Mutations in a minibinder against the flavodoxin WrbA

The starting design is a 70-residue minibinder that lays one strand and one helix against the multimeric flavodoxin WrbA from Undibacterium. All structures and outcomes described here are predictions from a model, and none has been checked by experiment.

Target sequence, possibly a single domain: MSETSTVIIVGSSRSTGNTAELAIAIASKLKASIIDLNQYQIAPFDYEFRNRDDDFLTLMKQVLSFDRIILATPMYWYAPSAIMKTFMDRISDLLKVEKDLGRQLRSKKAALLGTGCDAIPAACFEQVFQLTFAYLGMAYQGMLYASCEKDFVHDQHLLAIERFTESLHAE

Starting binder sequence: MEDKLYFKEYFYLFELLDKDGKDAFYILVPKLPDDKKIEEIFEKAVEASKKGASPAEVLELVFELVKEAR

The binder's third strand pairs with a target strand, its Y26 and L28 forming backbone hydrogen bonds with target I34. Binder Y26 also lies against target K31 and S33, and binder L28 against target S33, I35 and F66. From the loops, binder Y10 and F11 meet target Q62, and binder P30 meets target Q39 and Y40. Along the binder's second helix, P55, E60 and F63 rest respectively on target I24, T16 and the N38–Q39 pair. At the chain's end, binder R70 forms a salt bridge with target D55 and a hydrogen bond to the backbone of target Q39.

Each mutant is built from, and compared with, the best design so far, called the incumbent. Mutated positions always belong to the binder.

1. The first mutation is F to L at position 63, where the phenylalanine in the second helix rests on target N38 and Q39. The mutant is about level with the incumbent by the score and is not kept. Leucine reaches the same residues, which suggests that the aromatic ring offers nothing special on this polar surface.

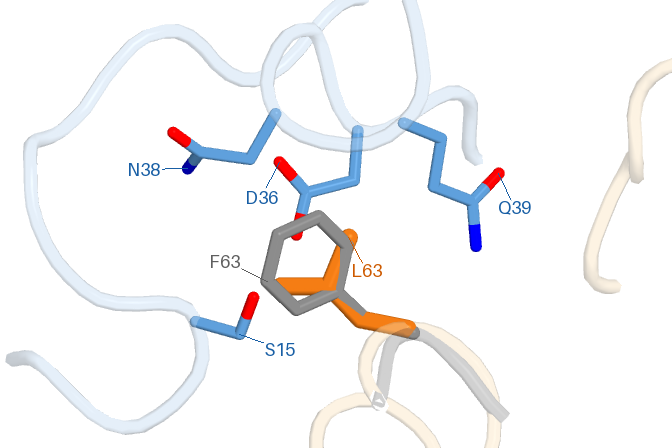
F to L at position 63 near target S15, D36, N38 and Q39, with the old side chain gray, the new one orange and target residues blue. Only one of the repeated predictions is pictured each time, with dashes for its possible hydrogen bonds; the description keeps to bonds found in a majority of the models.

2. In the same helix, E to W at position 60 replaces a glutamate lying against target T16. Predicted binding is essentially unchanged, and the incumbent stays. Tryptophan covers target S15 as well as T16, but these small polar residues probably give a large ring little hydrophobic surface to bury.

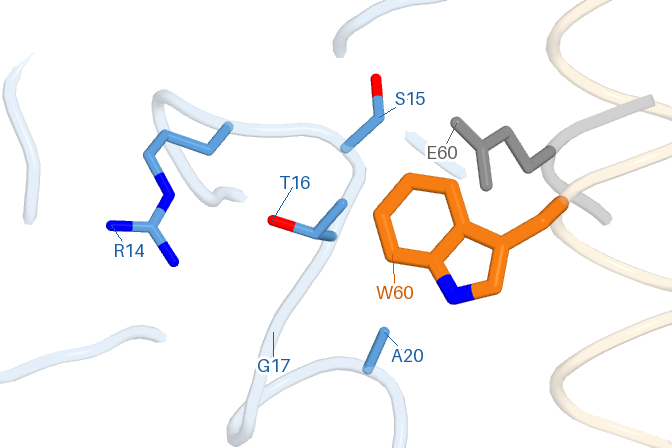
E to W at position 60, with target R14, S15, T16, G17 and A20.

3. Y to N at position 10 alters a loop residue that leans on target K61 and hydrogen-bonds through the backbone to target Q62. This mutant is superior by the score and becomes the incumbent. Asparagine keeps the hydrogen bond and gives up the K61 contact. A smaller polar side chain may suit the loop better, though the contacts alone do not explain the gain.

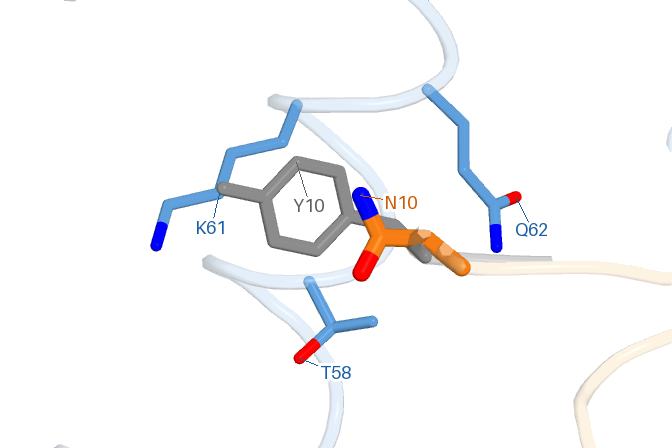
Y to N at position 10, with target T58, K61 and Q62.

4. D to M at position 23 changes a loop aspartate that has no persistent contact with the target. The mutation is predicted to weaken binding and is dropped. Methionine only grazes target S28, so it may be trading a well-solvated charge for a hydrophobic group that stays exposed.

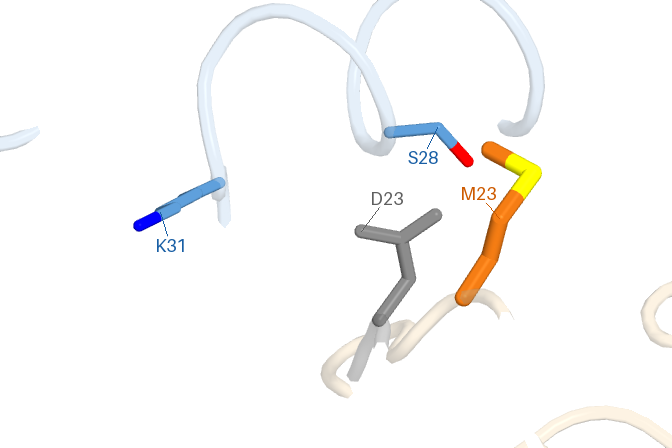
D to M at position 23, with target S28 and K31.

5. D to E at position 35 lengthens an acidic side chain in the first helix, where it makes no regular target contact. By the score the mutant is inferior, so the aspartate stays. Glutamate does not reach the target either, and the interface offers no explanation.

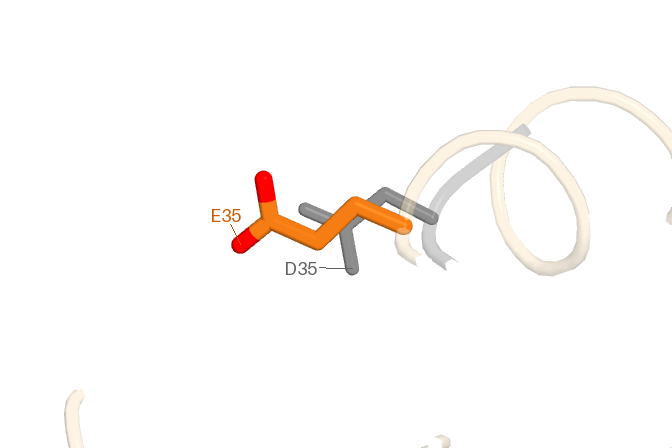
D to E at position 35, with no target residue near enough to draw.

6. P to D at position 30 replaces the loop proline seated against target Q39 and Y40. The mutant is far inferior by the score and is discarded. The model can no longer place the binder with confidence. Proline probably both stiffens the end of the pairing strand and presents a nonpolar ring to the target's tyrosine, and aspartate does neither.

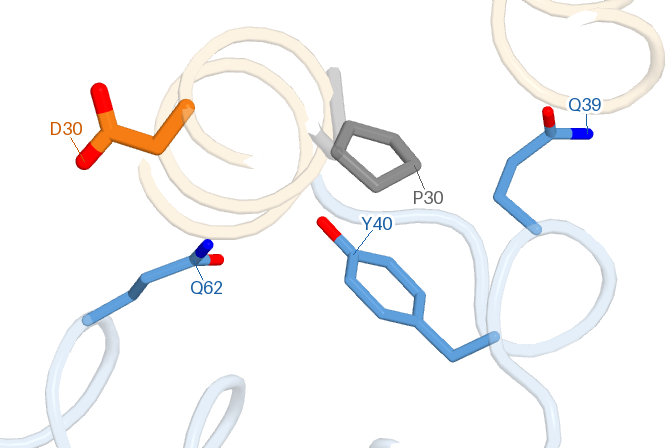
P to D at position 30, laid onto the earlier design's pose, with target Q39, Y40 and Q62.

7. L to M at position 28 acts on the pairing strand, where leucine contacts target S33, I35 and F66 and shares a backbone hydrogen bond with target I34. The score barely distinguishes mutant from incumbent, and leucine is retained. Methionine preserves these interactions and extends to target Q62. Meanwhile binder F63 gains target N38 but loses target D36 and its hydrogen bond to target Q39. Either aliphatic side chain appears able to cover this hydrophobic patch.

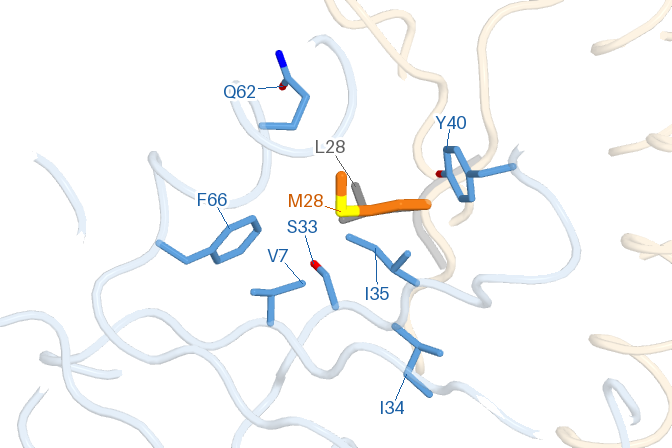
L to M at position 28, with target residues including S33, I34, I35, Q62 and F66.

8. F to A at position 63 removes a ring that, in the present incumbent, contacts target S15, D36 and Q39, with a backbone hydrogen bond to the last. The mutation is predicted to strengthen binding greatly and is carried forward. Alanine only brushes those residues, and binder Y26 loses target K31 and A32. However, binder L59 now meets target I34, binder E60 meets target S15, and binder L28 gains a backbone hydrogen bond to target Y40. Since leucine made no difference here, the likely explanation is that both larger side chains prop the helix away from the target, while alanine lets it settle.

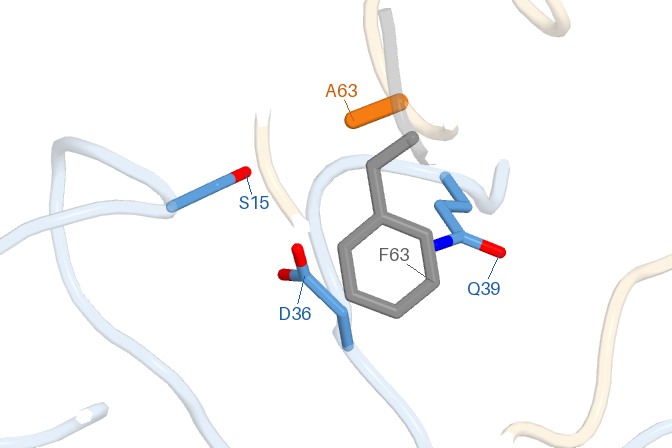
F to A at position 63, with target S15, D36 and Q39.

9. E to K at position 60 reverses the charge of a residue that now forms a salt bridge with target R14, contacts target S15 and hydrogen-bonds to target T16. The result is a near tie by the score, leaving the incumbent in place. Lysine keeps only the S15 contact. The glutamate's polar bonds may be worth little on balance because water competes for the same groups.

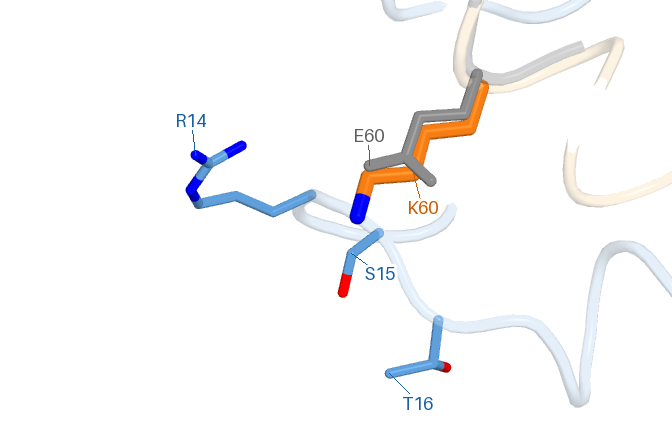
E to K at position 60, with target R14, S15 and T16.

10. V to E at position 62 changes a valine in the second helix that lightly contacts target Q39. Binding is predicted to weaken, and the mutant is set aside. Glutamate hydrogen-bonds to target Q39 but brings its negative charge close to target D36. Binder A63 gains contact with target Q39, while binder N10, Y26 and L59 lose target T58, S33 and I34 respectively. Charge repulsion plausibly outweighs the new bond.

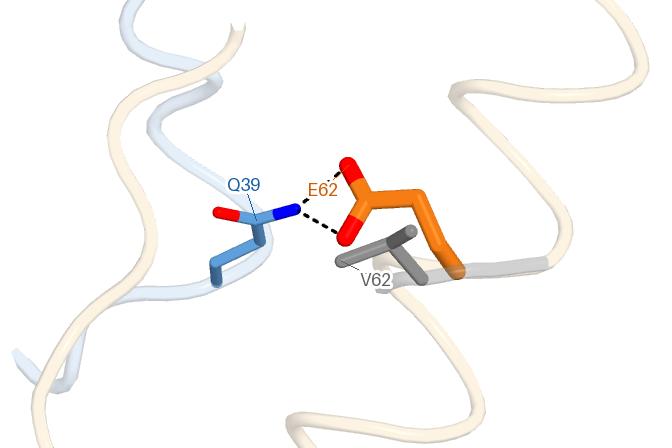
V to E at position 62, with target Q39.

11. E to K at position 68 reverses a charge late in the second helix, at a site without lasting target contact. No real change in binding is predicted, and the mutation is not adopted. Lysine also stays clear of the target, consistent with a position that matters little to the interface.

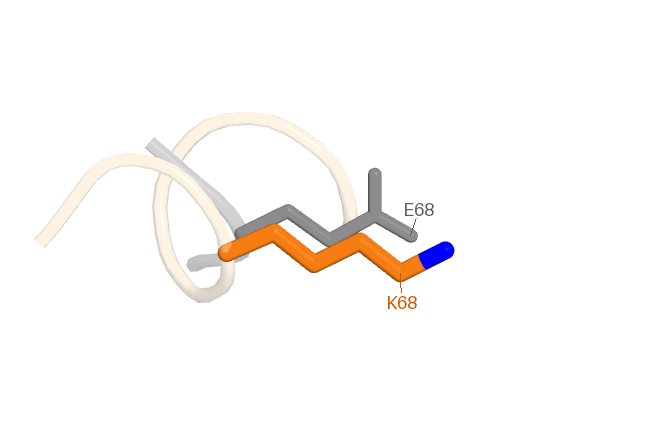
E to K at position 68, with no target residue near enough to draw.

12. L to F at position 59 replaces the helix leucine that lies against target I24 and I34. The mutant proves far inferior by the score and is not kept. Phenylalanine adds contacts with target A20 and D36, but binder E60 loses target S15 and binder R70 loses target Q41. The rigid ring is probably too bulky for the site and shifts the helix.

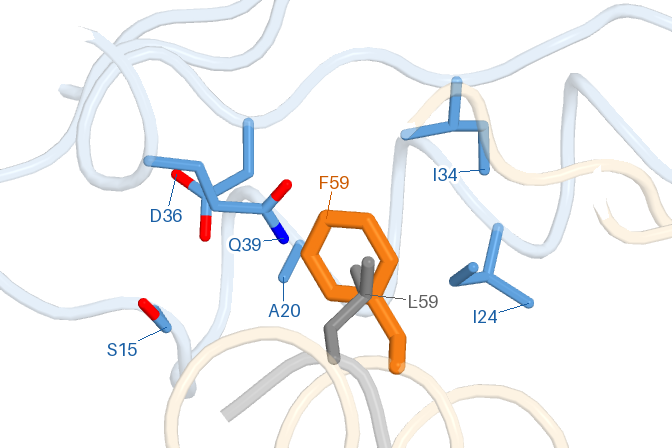
L to F at position 59, with target residues including A20, I24, I34 and D36.

13. L to Q at position 59 substitutes an amide for the same leucine, again at target I24 and I34. This mutation is predicted to weaken binding severely, so leucine remains. No reliable bound arrangement emerges. A polar group is likely a poor partner for the target's isoleucines, and together with the phenylalanine result this implies that both size and hydrophobicity matter.

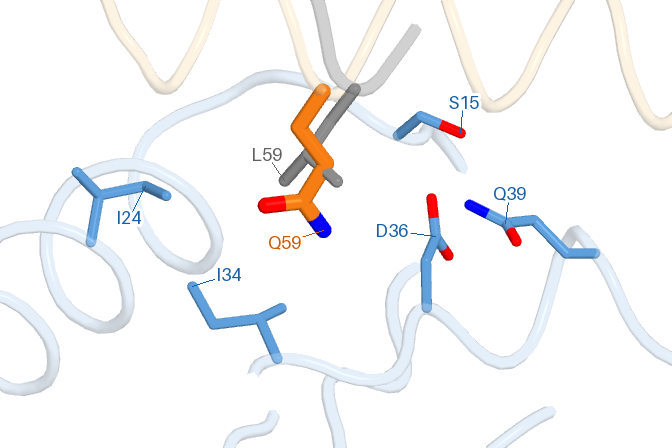
L to Q at position 59, with target residues including I24, I34 and D36.

14. This mutant combines A to E at position 24 and F to W at position 25 in the third strand, I to V at position 38 in the first helix, and E to Q at position 57 in the second. Of the old residues only E57 reaches the target, skimming its T16. The combination is superior by the score, and all four mutations enter the incumbent. Binder W25 now rests on target I24, and binder E24 just reaches target K31. Binder Q57 still skims target T16, and binder V38 remains out of contact. Added hydrophobic cover and a favorable charge pairing are plausible contributors, but no single mutation can be credited.

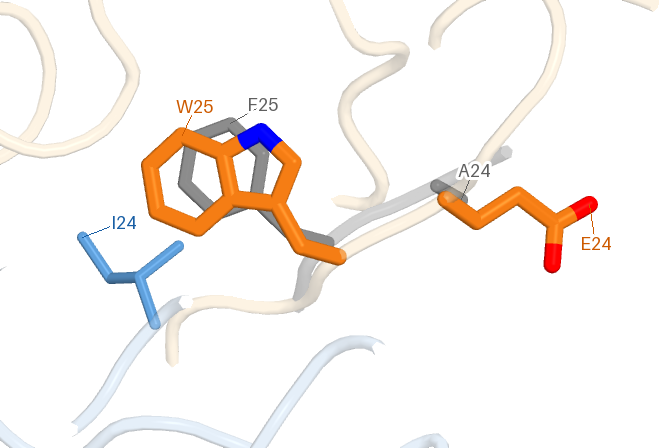
F to W at position 25 and A to E at position 24, with target I24.

15. D to M at position 23 is tried on the current incumbent, where the aspartate lightly touches target S28 and K31. Here it is predicted to strengthen binding, and it is kept. Methionine now sits firmly against target S28, which it only grazed in mutant 4. The intervening mutations, including those at neighboring positions 24 and 25, may have placed the loop where a hydrophobic side chain can be partly buried.

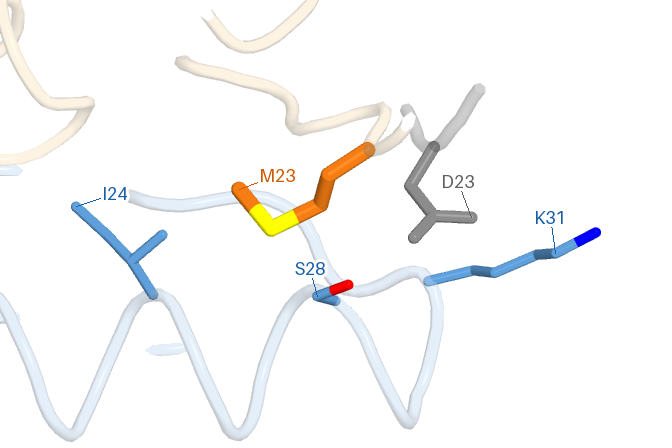
D to M at position 23, with target I24, S28 and K31.

16. Four mutations are made together: F to Y at position 11, W to Y at position 25, E to A at position 60 and K to E at position 67. The old residues contact, in that order, target Q62, I24, the S15–T16 pair and N38. By the score the mutant is far inferior, and none is retained. Binder Y11 keeps its contact and binder N10 gains a backbone hydrogen bond to target Q62, but binder Y25 and E67 lose touch with the target. Binder A60 stays against target S15 and T16 without the hydrogen bond to T16. Uncovering target I24 or placing an acid near the target's acidic D36 region could be responsible, but the effects cannot be separated.

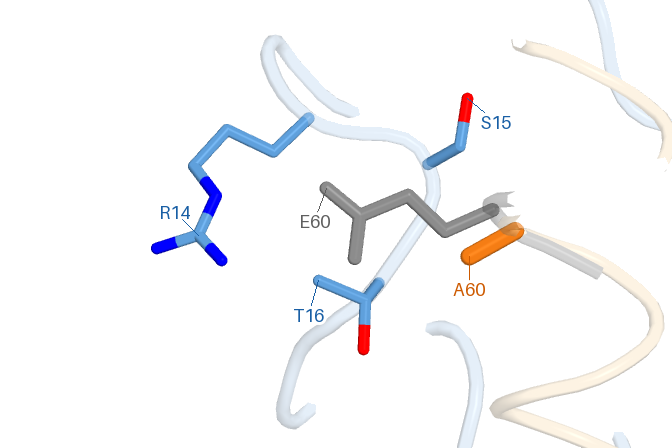
E to A at position 60, with target R14, S15 and T16.

17. The second helix receives L to Y at position 59, E to Y at position 60, A to D at position 63 and E to R at position 64. Beforehand, binder L59 contacts target I34 and D36, binder E60 contacts target S15 and hydrogen-bonds to target T16, binder A63 brushes target D36, N38 and Q39, and binder E64 has no partner. The set is predicted to weaken binding sharply and is discarded. Binder Y59 spreads over target A20, I24 and I34 and hydrogen-bonds to target D36, while binder Y60 meets target A20 and bonds to the backbone of target G17. Binder D63 lies near the like charge of target D36, and binder R64 touches nothing. Binder Y26 gains target A32, but binder L28 loses its bond to target Y40 and binder R70 loses target Q41. Crowding and repulsion would fit mutants 12 and 10, although neither is isolated here.

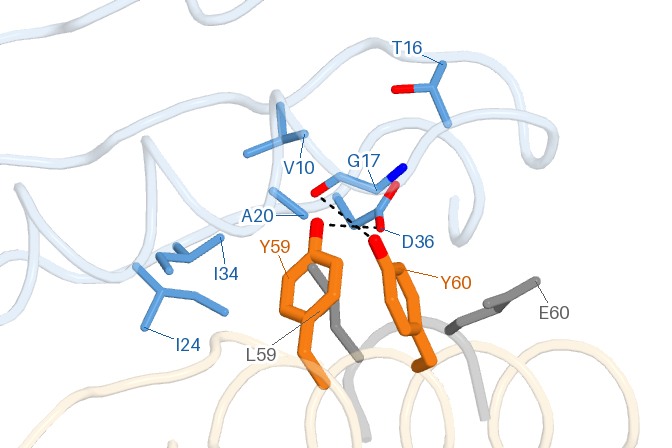
L to Y at position 59 and E to Y at position 60, with target residues including T16, G17, A20, I24, I34 and D36.

18. V to N at position 29 changes a residue of the pairing strand that makes only slight contact with target Q39 and Y40. The mutant is far inferior by the score, and the incumbent stands. The binder's placement on the target becomes uncertain. So light a contact hardly accounts for this; more likely, the branched, hydrophobic valine supports the strand between binder L28 and P30 in a way that asparagine cannot.

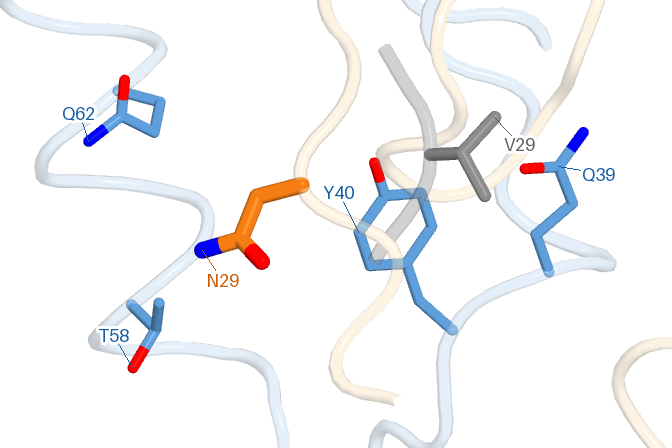
V to N at position 29, laid onto the earlier design's pose, with target Q39, Y40, T58 and Q62.

The best design overall is mutant 15, which is far superior to the start by the score and has a confidently predicted interface. It carries N10, M23, E24, W25, V38, Q57 and A63.

Final binder sequence: MEDKLYFKENFYLFELLDKDGKMEWYILVPKLPDDKKVEEIFEKAVEASKKGASPAQVLELVAELVKEAR

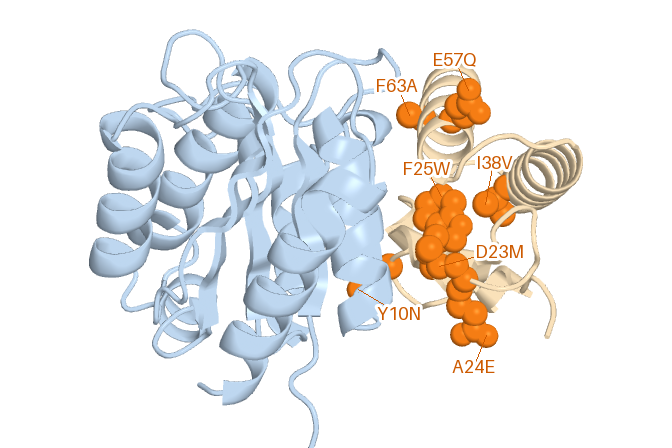
The final complex, with the target pale blue, the binder pale orange and the side chains that differ from the start as orange spheres.

For this target, the predictions favor a binder that pairs its backbone with target I34 through positions 26 and 28, with leucine or methionine at 28 over target I35 and F66, followed by valine at 29 and proline at 30. On the helix, they favor leucine at 59 against target I34 and a small alanine at 63, which appears to let the helix sit close. Around the edge, the favored design has asparagine at 10 and phenylalanine at 11 by target Q62, tryptophan at 25 and proline at 55 on target I24, and arginine at 70 paired with target D55, although not all were tested individually. Methionine at 23 is favored only where the loop brings it against target S28. Position 60 tolerates glutamate, lysine or tryptophan, and position 68 either charge. The predictions disfavor an aromatic or polar residue at 59, polar replacements at 29 and 30, bulk at 63, and acidic side chains close to target D36.